# Changing a minibinder against an Rrf2 family protein

The target is an Rrf2 family protein from Eubacteriales.

Target sequence: MLFTKECDYAIRIMRALSSGEFINVSTICTMENLSSAMTYKITRKLEKAGLLKSLRGANGGYALNRSLKDISLYDVCTSIEPDILLLECMKKDYQCSMNTQNTPCLVHGEFCRIQRILLQELQHKNLAELFRK

Starting binder: GKMSKKELKEYQKLLIKSIILEKMMDEVYYQSYNKKSIIYKILYNVLLEILMKVVKEIRLIRAKYQ

Predicted starting complex, target first:
């Protein structure tokens, strides 16, 4: 399991807020078809990470606190799950079936190289590019 | 001809890499398809590109040492 579904929800919330306007939680839920409880939980995490800002009142809600071009997929994911361990989820089953004498060193090395590539792709993908049609 | 010891080791690494990639892609496909995950869809495309290159390299080596 590479990422929790909360990371995907966070990206969808960022998409709902891509206009830069303040949008209330109820509207975000409708836009992205998310539960109110989950949306509230994730917007709080994104705000604590500095990706969102909030405004109280009838015309309030959440808005982007940084430009989408300055926010990577990696930034969003780590605000939700600070310790992204791609290796733990994928390696567990593979290591058990492939462990022999010196074979674990080769397997571990290839997992690390693949994980590095995947993480680099997440760091290079900004939300402005992702949300363009 | 025969592969050198170095060439055989590199070939073995490619075979292991292809097995790892196929297993990763099965998990990532499950998450992408069944959960409609944006992140896993992107990861699937990256993994597929890597796997295609690895398979091509394996085929080239096999053709060289037929």
């Amino acid at each position: 399991m590479l990422f929790t579904k909360e990371c995907d929800y966070a990206i969808r919330i960022m998409r709902a807020l891509s206009s830069g306007e303040f949008i209330n939680v109820s509207t975000i839920c409708t836009m992205e078809n998310l539960s109110s409880a989950m949306t509230y939980k994730i917007t709080r995490k994104l705000e604590k990470a500095g990706l969102l800002k909030s405004l109280r009142g009838a015309n309030g809600g959440y808005a982007l606190n940084r430009s989408l071009k300055d926010i990577s997929l990696y930034d969003v994911c780590t605000s939700i799950e600070p310790d992204i361990l791609l290796l733990e989820c994928m390696k567990k089953d593979y290591q058990c079936s492939m462990n022999t004498q010196n074979t674990p060193c080769l397997v571990h090395g290839e997992f690390c190289r693949i994980q590095r590539i995947l993480l680099q792709e997440l760091q290079h993908k900004n939300l402005a590019e992702l949300f363009r049609k | 001809g025969k592969m050198s010891k170095k060439e055989l080791k590199e070939y073995q690494k490619l075979l292991i890499k292809s097995i790892i990639l196929e297993k990763m892609m099965d998990e990532v496909y499950y998450q992408s398809y069944n959960k409609k995950s944006i992140i896993y869809k992107i990861l699937y495309n990256v993994l597929l590109e890597i796997l295609m290159k690895v398979v091509k390299e394996i085929r080239l080596i096999r053709a060289k040492y037929q």

All structures and binding effects described here, however plausible, are computed predictions and have not been measured.

## The binder's first helix

With Lys17 to Glu, Gln31 to Glu and Tyr33 to Glu in place, the target is predicted to be engaged about as well as by the starting binder, which remains the template, the best design so far. Glu17 forms a salt bridge with the target's Arg113 but sits near its like-charged Glu110, so attraction and repulsion may cancel. Glu31 pairs with the target's Lys5, and position 33 still makes no steady contact.

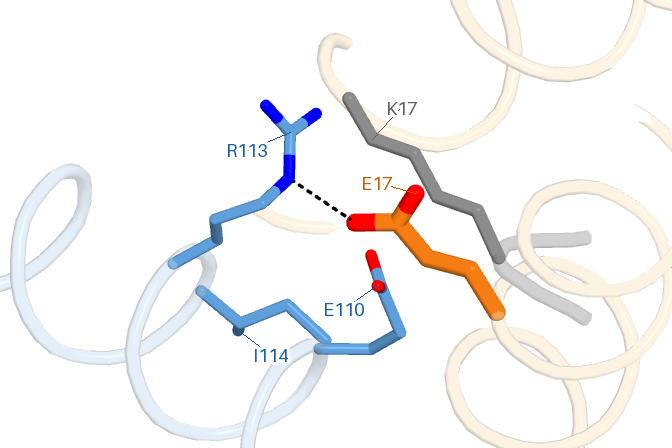
Lys17 to Glu near the target's Glu110, Arg113 and Ile114, with the old side chain gray, the new one orange and target residues blue. Each close-up shows one of several predicted models, with close polar atoms joined by dashes; only those that persist from model to model count as bonds in the text.

The next mutant tries Lys13 to Met and Leu21 to Phe; binding drops, per the model. In the template, Lys13 rests against the target's Leu106, and Leu21 against its Ile114. The mutant cannot be placed reliably on the target, so its contacts are unknown. A rigid ring may fit poorly where leucine sat, but either change could be responsible.

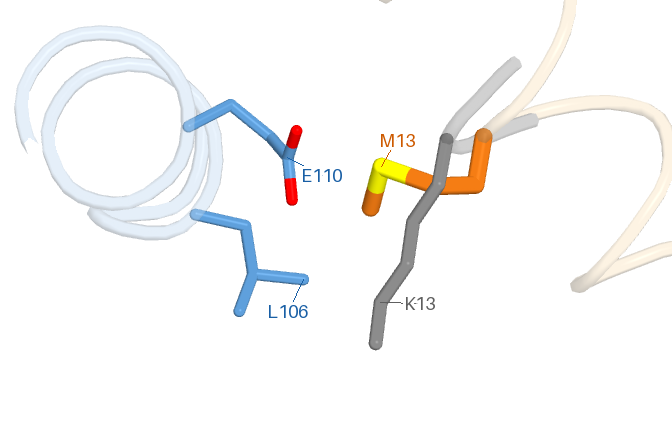
Lys13 to Met, with the target's Leu106 and Glu110.

The binder bearing Ile16 to Gln, Leu21 to Phe and Ile42 to Leu is expected to engage the target far less tightly than the template does. Again, no dependable complex emerges. Glutamine puts a polar amide where Ile16 met the target's hydrophobic Leu106 and Val107, whereas Ile42 only grazed the target's Leu73 and Leu130. Phe21 is common to both unplaced mutants, which makes it a suspect without proving the case.

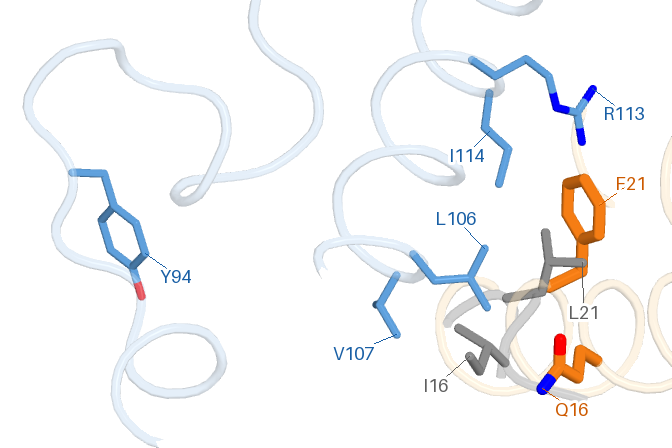
Ile16 to Gln and Leu21 to Phe, with target residues including Leu106, Val107 and Ile114.

## The two helices and the connecting loop

With Lys17 to Gln, Val46 to Ile and Ile50 to Met in place, the target is predicted to be engaged better than by the template. Gln17 adds a hydrogen bond to the target's Glu110, which lysine merely touched. On the binder's second helix, Ile46 keeps valine's contacts with the target's Leu118 and Glu121 and extends to Lys125. Flexible Met50 spreads across the target's Ile114, Ile117 and Leu118, where isoleucine reached only Ile117. Fuller hydrophobic coverage and the hydrogen bond may both contribute, and the changes are carried forward together in the new template.

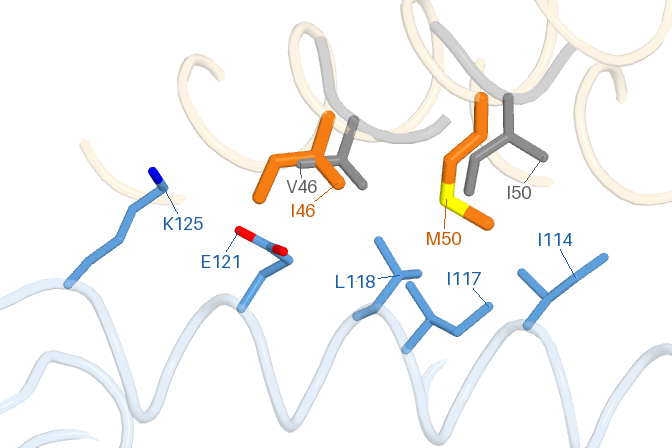
Val46 to Ile and Ile50 to Met, with the target's Ile114, Ile117, Leu118, Glu121 and Lys125.

When Gln31 to Arg and Ser37 to Gln are tried, modelled binding holds roughly steady. Position 31 only brushes the target's Met1 with either side chain. In the binder's loop, Gln37 leans on the target's Asp8 but lacks serine's hydrogen bond to it, suggesting that this bond is replaceable. The template is unchanged.

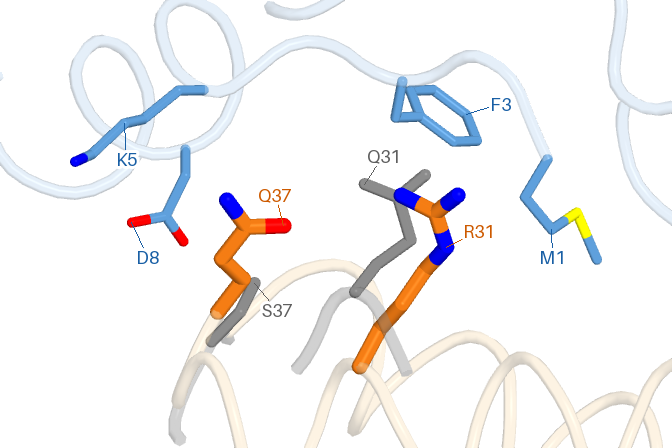
Ser37 to Gln and Gln31 to Arg, with the target's Met1, Phe3, Lys5 and Asp8.

The binder bearing Gln17 to Phe and Ile38 to Met is predicted to engage the target less tightly than the template does. Phe17 touches more of the target, including Arg113, Ile114 and Ile117, but cannot hydrogen-bond to Glu110, and a nonpolar ring may suit these charged neighbors poorly. Met38 preserves isoleucine's backbone hydrogen bond to the target's Asp8 and its contacts with Ile11 and Leu130. Elsewhere, the binder's Leu43 loses the target's Leu122. The cost cannot be assigned to one change.

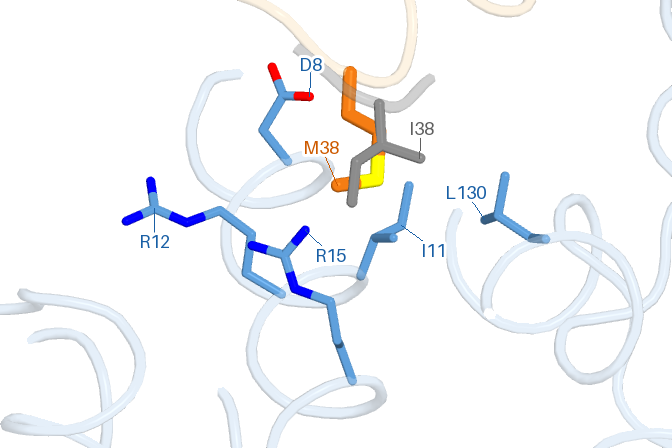
Ile38 to Met, with the target's Asp8, Ile11, Arg12, Arg15 and Leu130.

With Ile20 to Ala and Ser37 to Tyr in place, computed binding about matches that of the template, which stays. Ile20 spanned the target's Glu110, Phe111 and Ile114; small alanine reaches only Phe111, and the binder's Gln17 also loses its hydrogen bond. Tyr37 trades serine's hydrogen bond for broader contact with the target's Thr4, Lys5 and Asp8. A gain in the loop may be masking a loss on the helix.

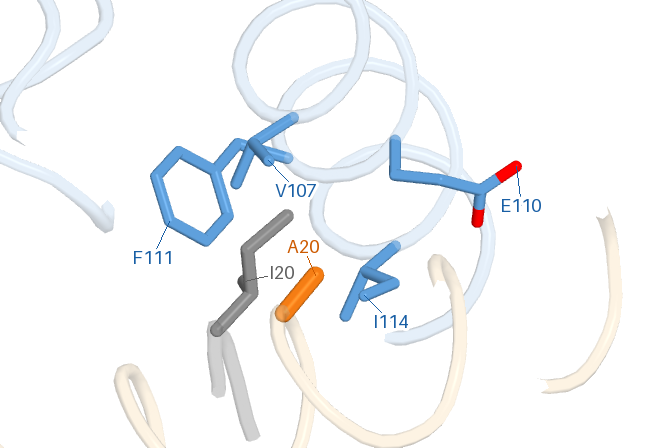
Ile20 to Ala, with the target's Val107, Glu110, Phe111 and Ile114.

## Around the target's Phe3 and Glu110

This mutant tries Ile39 to Leu and Leu43 to Ile; binding rises, per the model. Leu39 retains contact with the target's Phe3, Asp8 and Ile11, and adds Cys7, Cys77 and a backbone hydrogen bond to Asp8. Ile43 stays on the target's Phe3 while exchanging Leu122 for Leu118, which the binder's Leu47 no longer touches. Leucine and isoleucine differ only in branching, so a better match of shape is the likely explanation. Both changes enter the template.

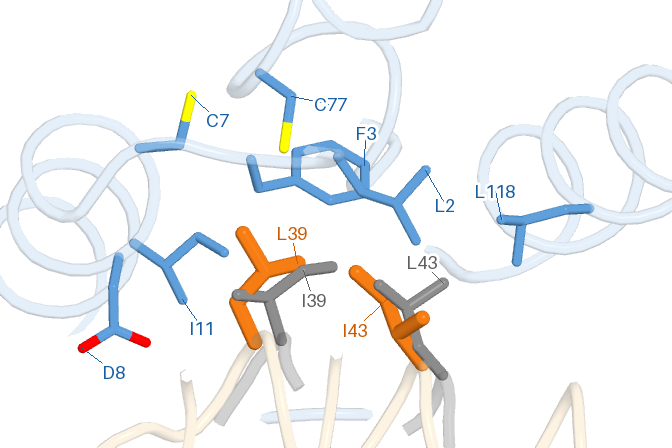
Ile39 to Leu and Leu43 to Ile, with target residues including Phe3, Cys7, Asp8, Ile11, Cys77 and Leu118.

The binder bearing Lys13 to Arg and Val28 to Arg is expected to engage the target about as tightly as the template does, and is not kept. Arg13 turns lysine's contact with the target's Glu110 into a salt bridge, but also approaches its positive Arg113. As with Glu17, the neighboring opposite charges may cancel the benefit. Val28 scarcely reached the target's Leu2, and Arg28 finds no lasting partner.

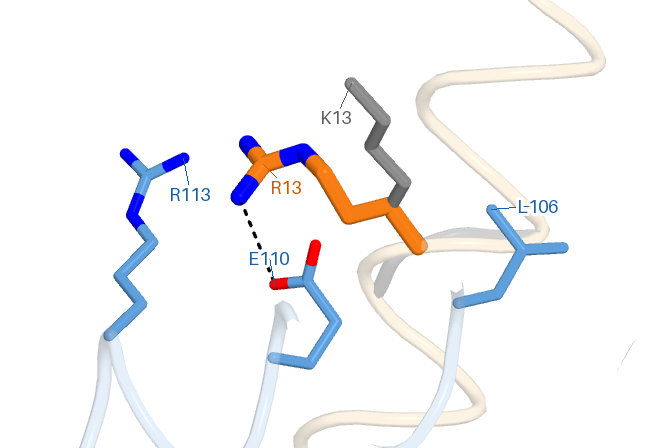
Lys13 to Arg, with the target's Leu106, Glu110 and Arg113.

With Lys36 to His and Tyr40 to Leu in place, the target is predicted to be engaged about as well as by the template, which is retained. Loop position 36 makes no steady contact before or after. Tyr40 lay against the target's Phe3 and hydrogen-bonded to its backbone, and Leu40 does neither. The contacts do not explain why this loss costs so little.

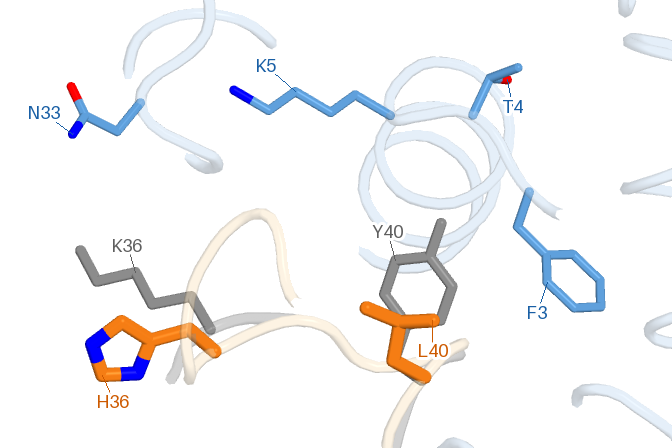
Tyr40 to Leu and Lys36 to His, with the target's Phe3, Thr4, Lys5 and Asn33.

When Leu21 to Asp, Lys36 to Leu and Tyr40 to Leu are tried, modelled binding drops sharply. The mutant has no trustworthy position on the target. Leu40 was just tolerated and Lys36 had no steady partner, so suspicion falls on Asp21, which replaces a hydrophobic contact to the target's Ile114 with a charge. Together with the Phe21 mutants, this suggests that the position needs an aliphatic side chain of about leucine's size.

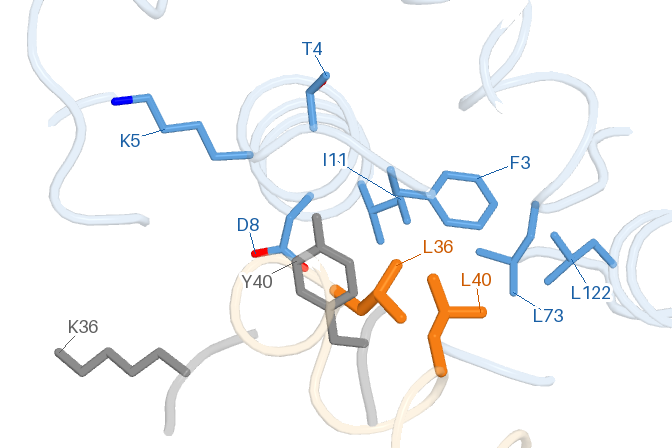
Tyr40 to Leu and Lys36 to Leu, laid onto the template's pose, with target residues including Phe3, Thr4, Lys5 and Asp8.

The binder bearing Ile42 to Val is predicted to engage the target more tightly than the template does. Ile42 touched the target's Leu73, Lys125 and Leu130, while the shorter valine keeps only Leu73. The binder's Lys35 also comes near the target's like-charged Lys5. These contacts do not account for the gain, though relief of crowding is possible. Made alone, the change earns the credit and joins the template.

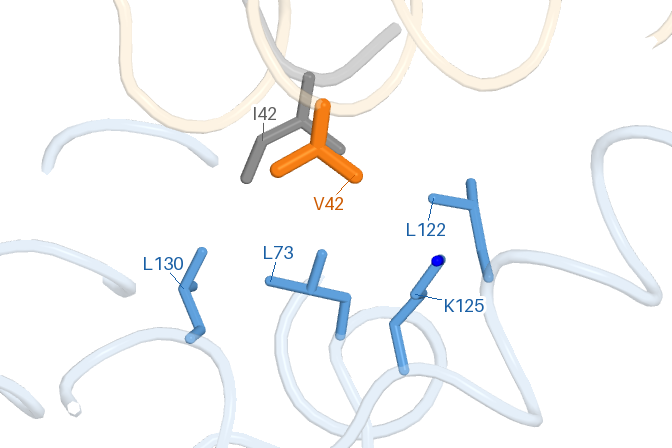
Ile42 to Val, with the target's Leu73, Leu122, Lys125 and Leu130.

With Lys13 to Tyr and Leu39 to Ser in place, computed binding is far worse than the template's. Tyr13 keeps contact with the target's Glu110 and adds Leu106. Ser39 hydrogen-bonds to the backbone of the target's Leu2, but gives up leucine's contacts with Phe3, Ile11 and Cys77 and the backbone bond to Asp8. Leaving this hydrophobic pocket unfilled is the likelier cause.

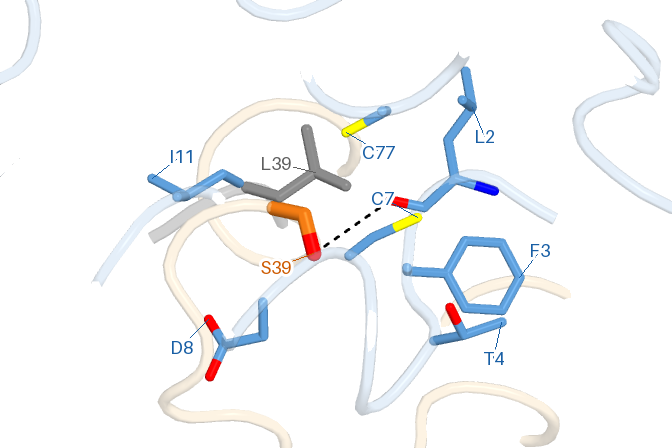
Leu39 to Ser, with target residues including Leu2, Phe3, Asp8, Ile11 and Cys77.

## The rim and the hydrophobic patches

The next mutant tries Glu27 to Asp; binding holds about steady, per the model. Neither acidic side chain has a stable target contact, so shortening it probably matters little. The binder's Lys35 no longer sits near the target's Lys5, without evident benefit. The template keeps Glu27.

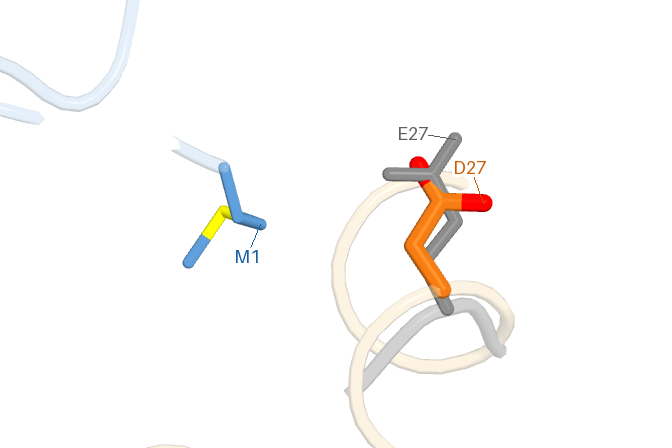
Glu27 to Asp, with the target's Met1.

The binder bearing Val28 to Ala and Lys35 to Asn is expected to engage the target more tightly than the template does. Position 28 makes no steady contact either way. Neutral Asn35 makes none either, but removes a positive charge near the target's Lys5. Reduced repulsion is a tentative explanation, since the Asp27 mutant also lost that close approach and gained nothing. Both changes pass into the template.

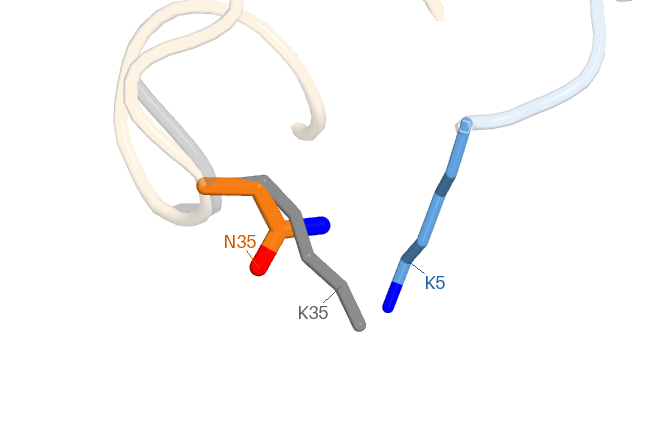
Lys35 to Asn, with the target's Lys5.

With Lys13 to Leu, Ile16 to Ala and Glu27 to Asn in place, the target is predicted to be engaged worse than by the template. Leu13 touches the target's Leu106 and Glu110 as lysine did, though without its charge, and position 27 loses only a faint contact with the target's Leu2. Ala16 lets go of the target's Leu106 and Val107 and hardly reaches Glu110. The binder's Ile20 picks up Val107, but the lost bulk at position 16 plausibly outweighs that.

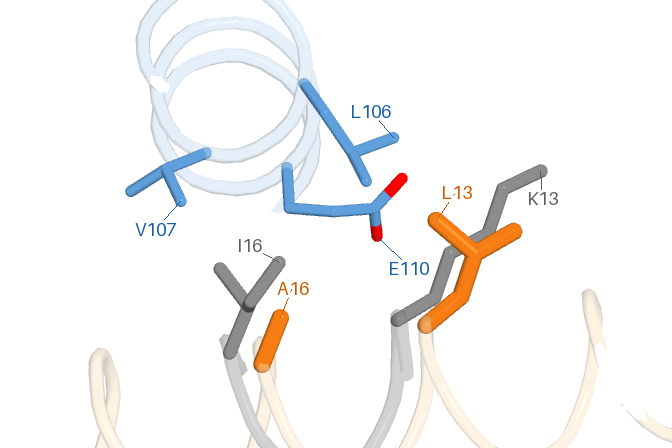
Lys13 to Leu and Ile16 to Ala, with the target's Leu106, Val107 and Glu110.

When Ile38 to Glu and Met50 to Lys are tried, modelled binding drops. Glu38 keeps contact with the target's Leu130 but loses Ile11 and the backbone hydrogen bond to Asp8, and the binder's neighboring Leu39 loses its hold on the same residues. Lys50 only skims the target's Ile117, where methionine covered both Ile114 and Ile117. Each change brings charge to a hydrophobic patch, so both may contribute.

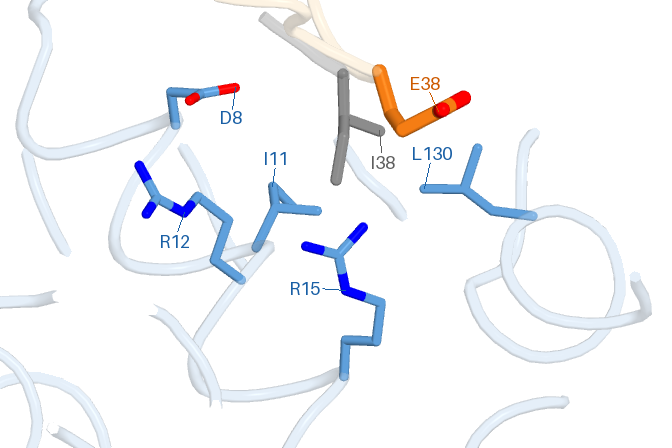
Ile38 to Glu, with the target's Asp8, Ile11, Arg12, Arg15 and Leu130.

## The complete interface

The best design is the template reached with Val28 to Ala and Lys35 to Asn. It also carries Gln17, Leu39, Val42, Ile43, Ile46 and Met50. It is predicted to bind far better than the starting binder, with a confidently modelled interface.

Final binder: GKMSKKELKEYQKLLIQSIILEKMMDEAYYQSYNNKSILYKVIYNILLEMLMKVVKEIRLIRAKYQ

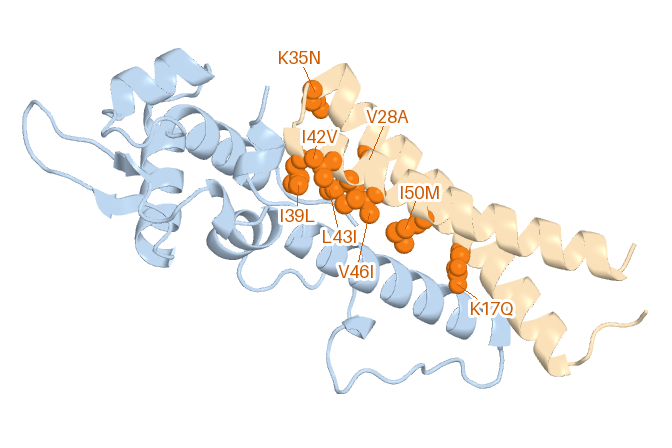
The final complex, with the target pale blue, the binder pale orange and side chains that differ from the start as orange spheres.

The predictions favor well-fitted aliphatic side chains along the binder's second helix. Ile38 and Leu39 cover the target's Ile11 and offer backbone hydrogen bonds to its Asp8, with Leu39 also reaching Phe3 and Cys77. Ile43 bridges the target's Phe3 and Leu118, Ile46 meets Leu118 and Leu122, and Met50 covers Ile114 and Ile117. At binder position 42, beside the target's Leu73, valine is preferred to the larger isoleucine.

On the first helix, they favor Ile16 against the target's Leu106 and Val107, Leu21 against its Ile114, and a neutral hydrogen-bonding Gln17 beside its Glu110. Position 13 does comparably with lysine or arginine. Binder positions 20, 37 and 40 touch the target yet tolerated the replacements tried, at least in some combinations.

The modelled losses argue against charged, polar or much smaller side chains at binder positions 16, 21, 38, 39 and 50, and against phenylalanine at 17 or 21, although these were all tested alongside other changes. New salt bridges to the target's Glu110 or Arg113 brought no predicted gain, and a positive charge at binder position 35, near the target's Lys5, may be best avoided.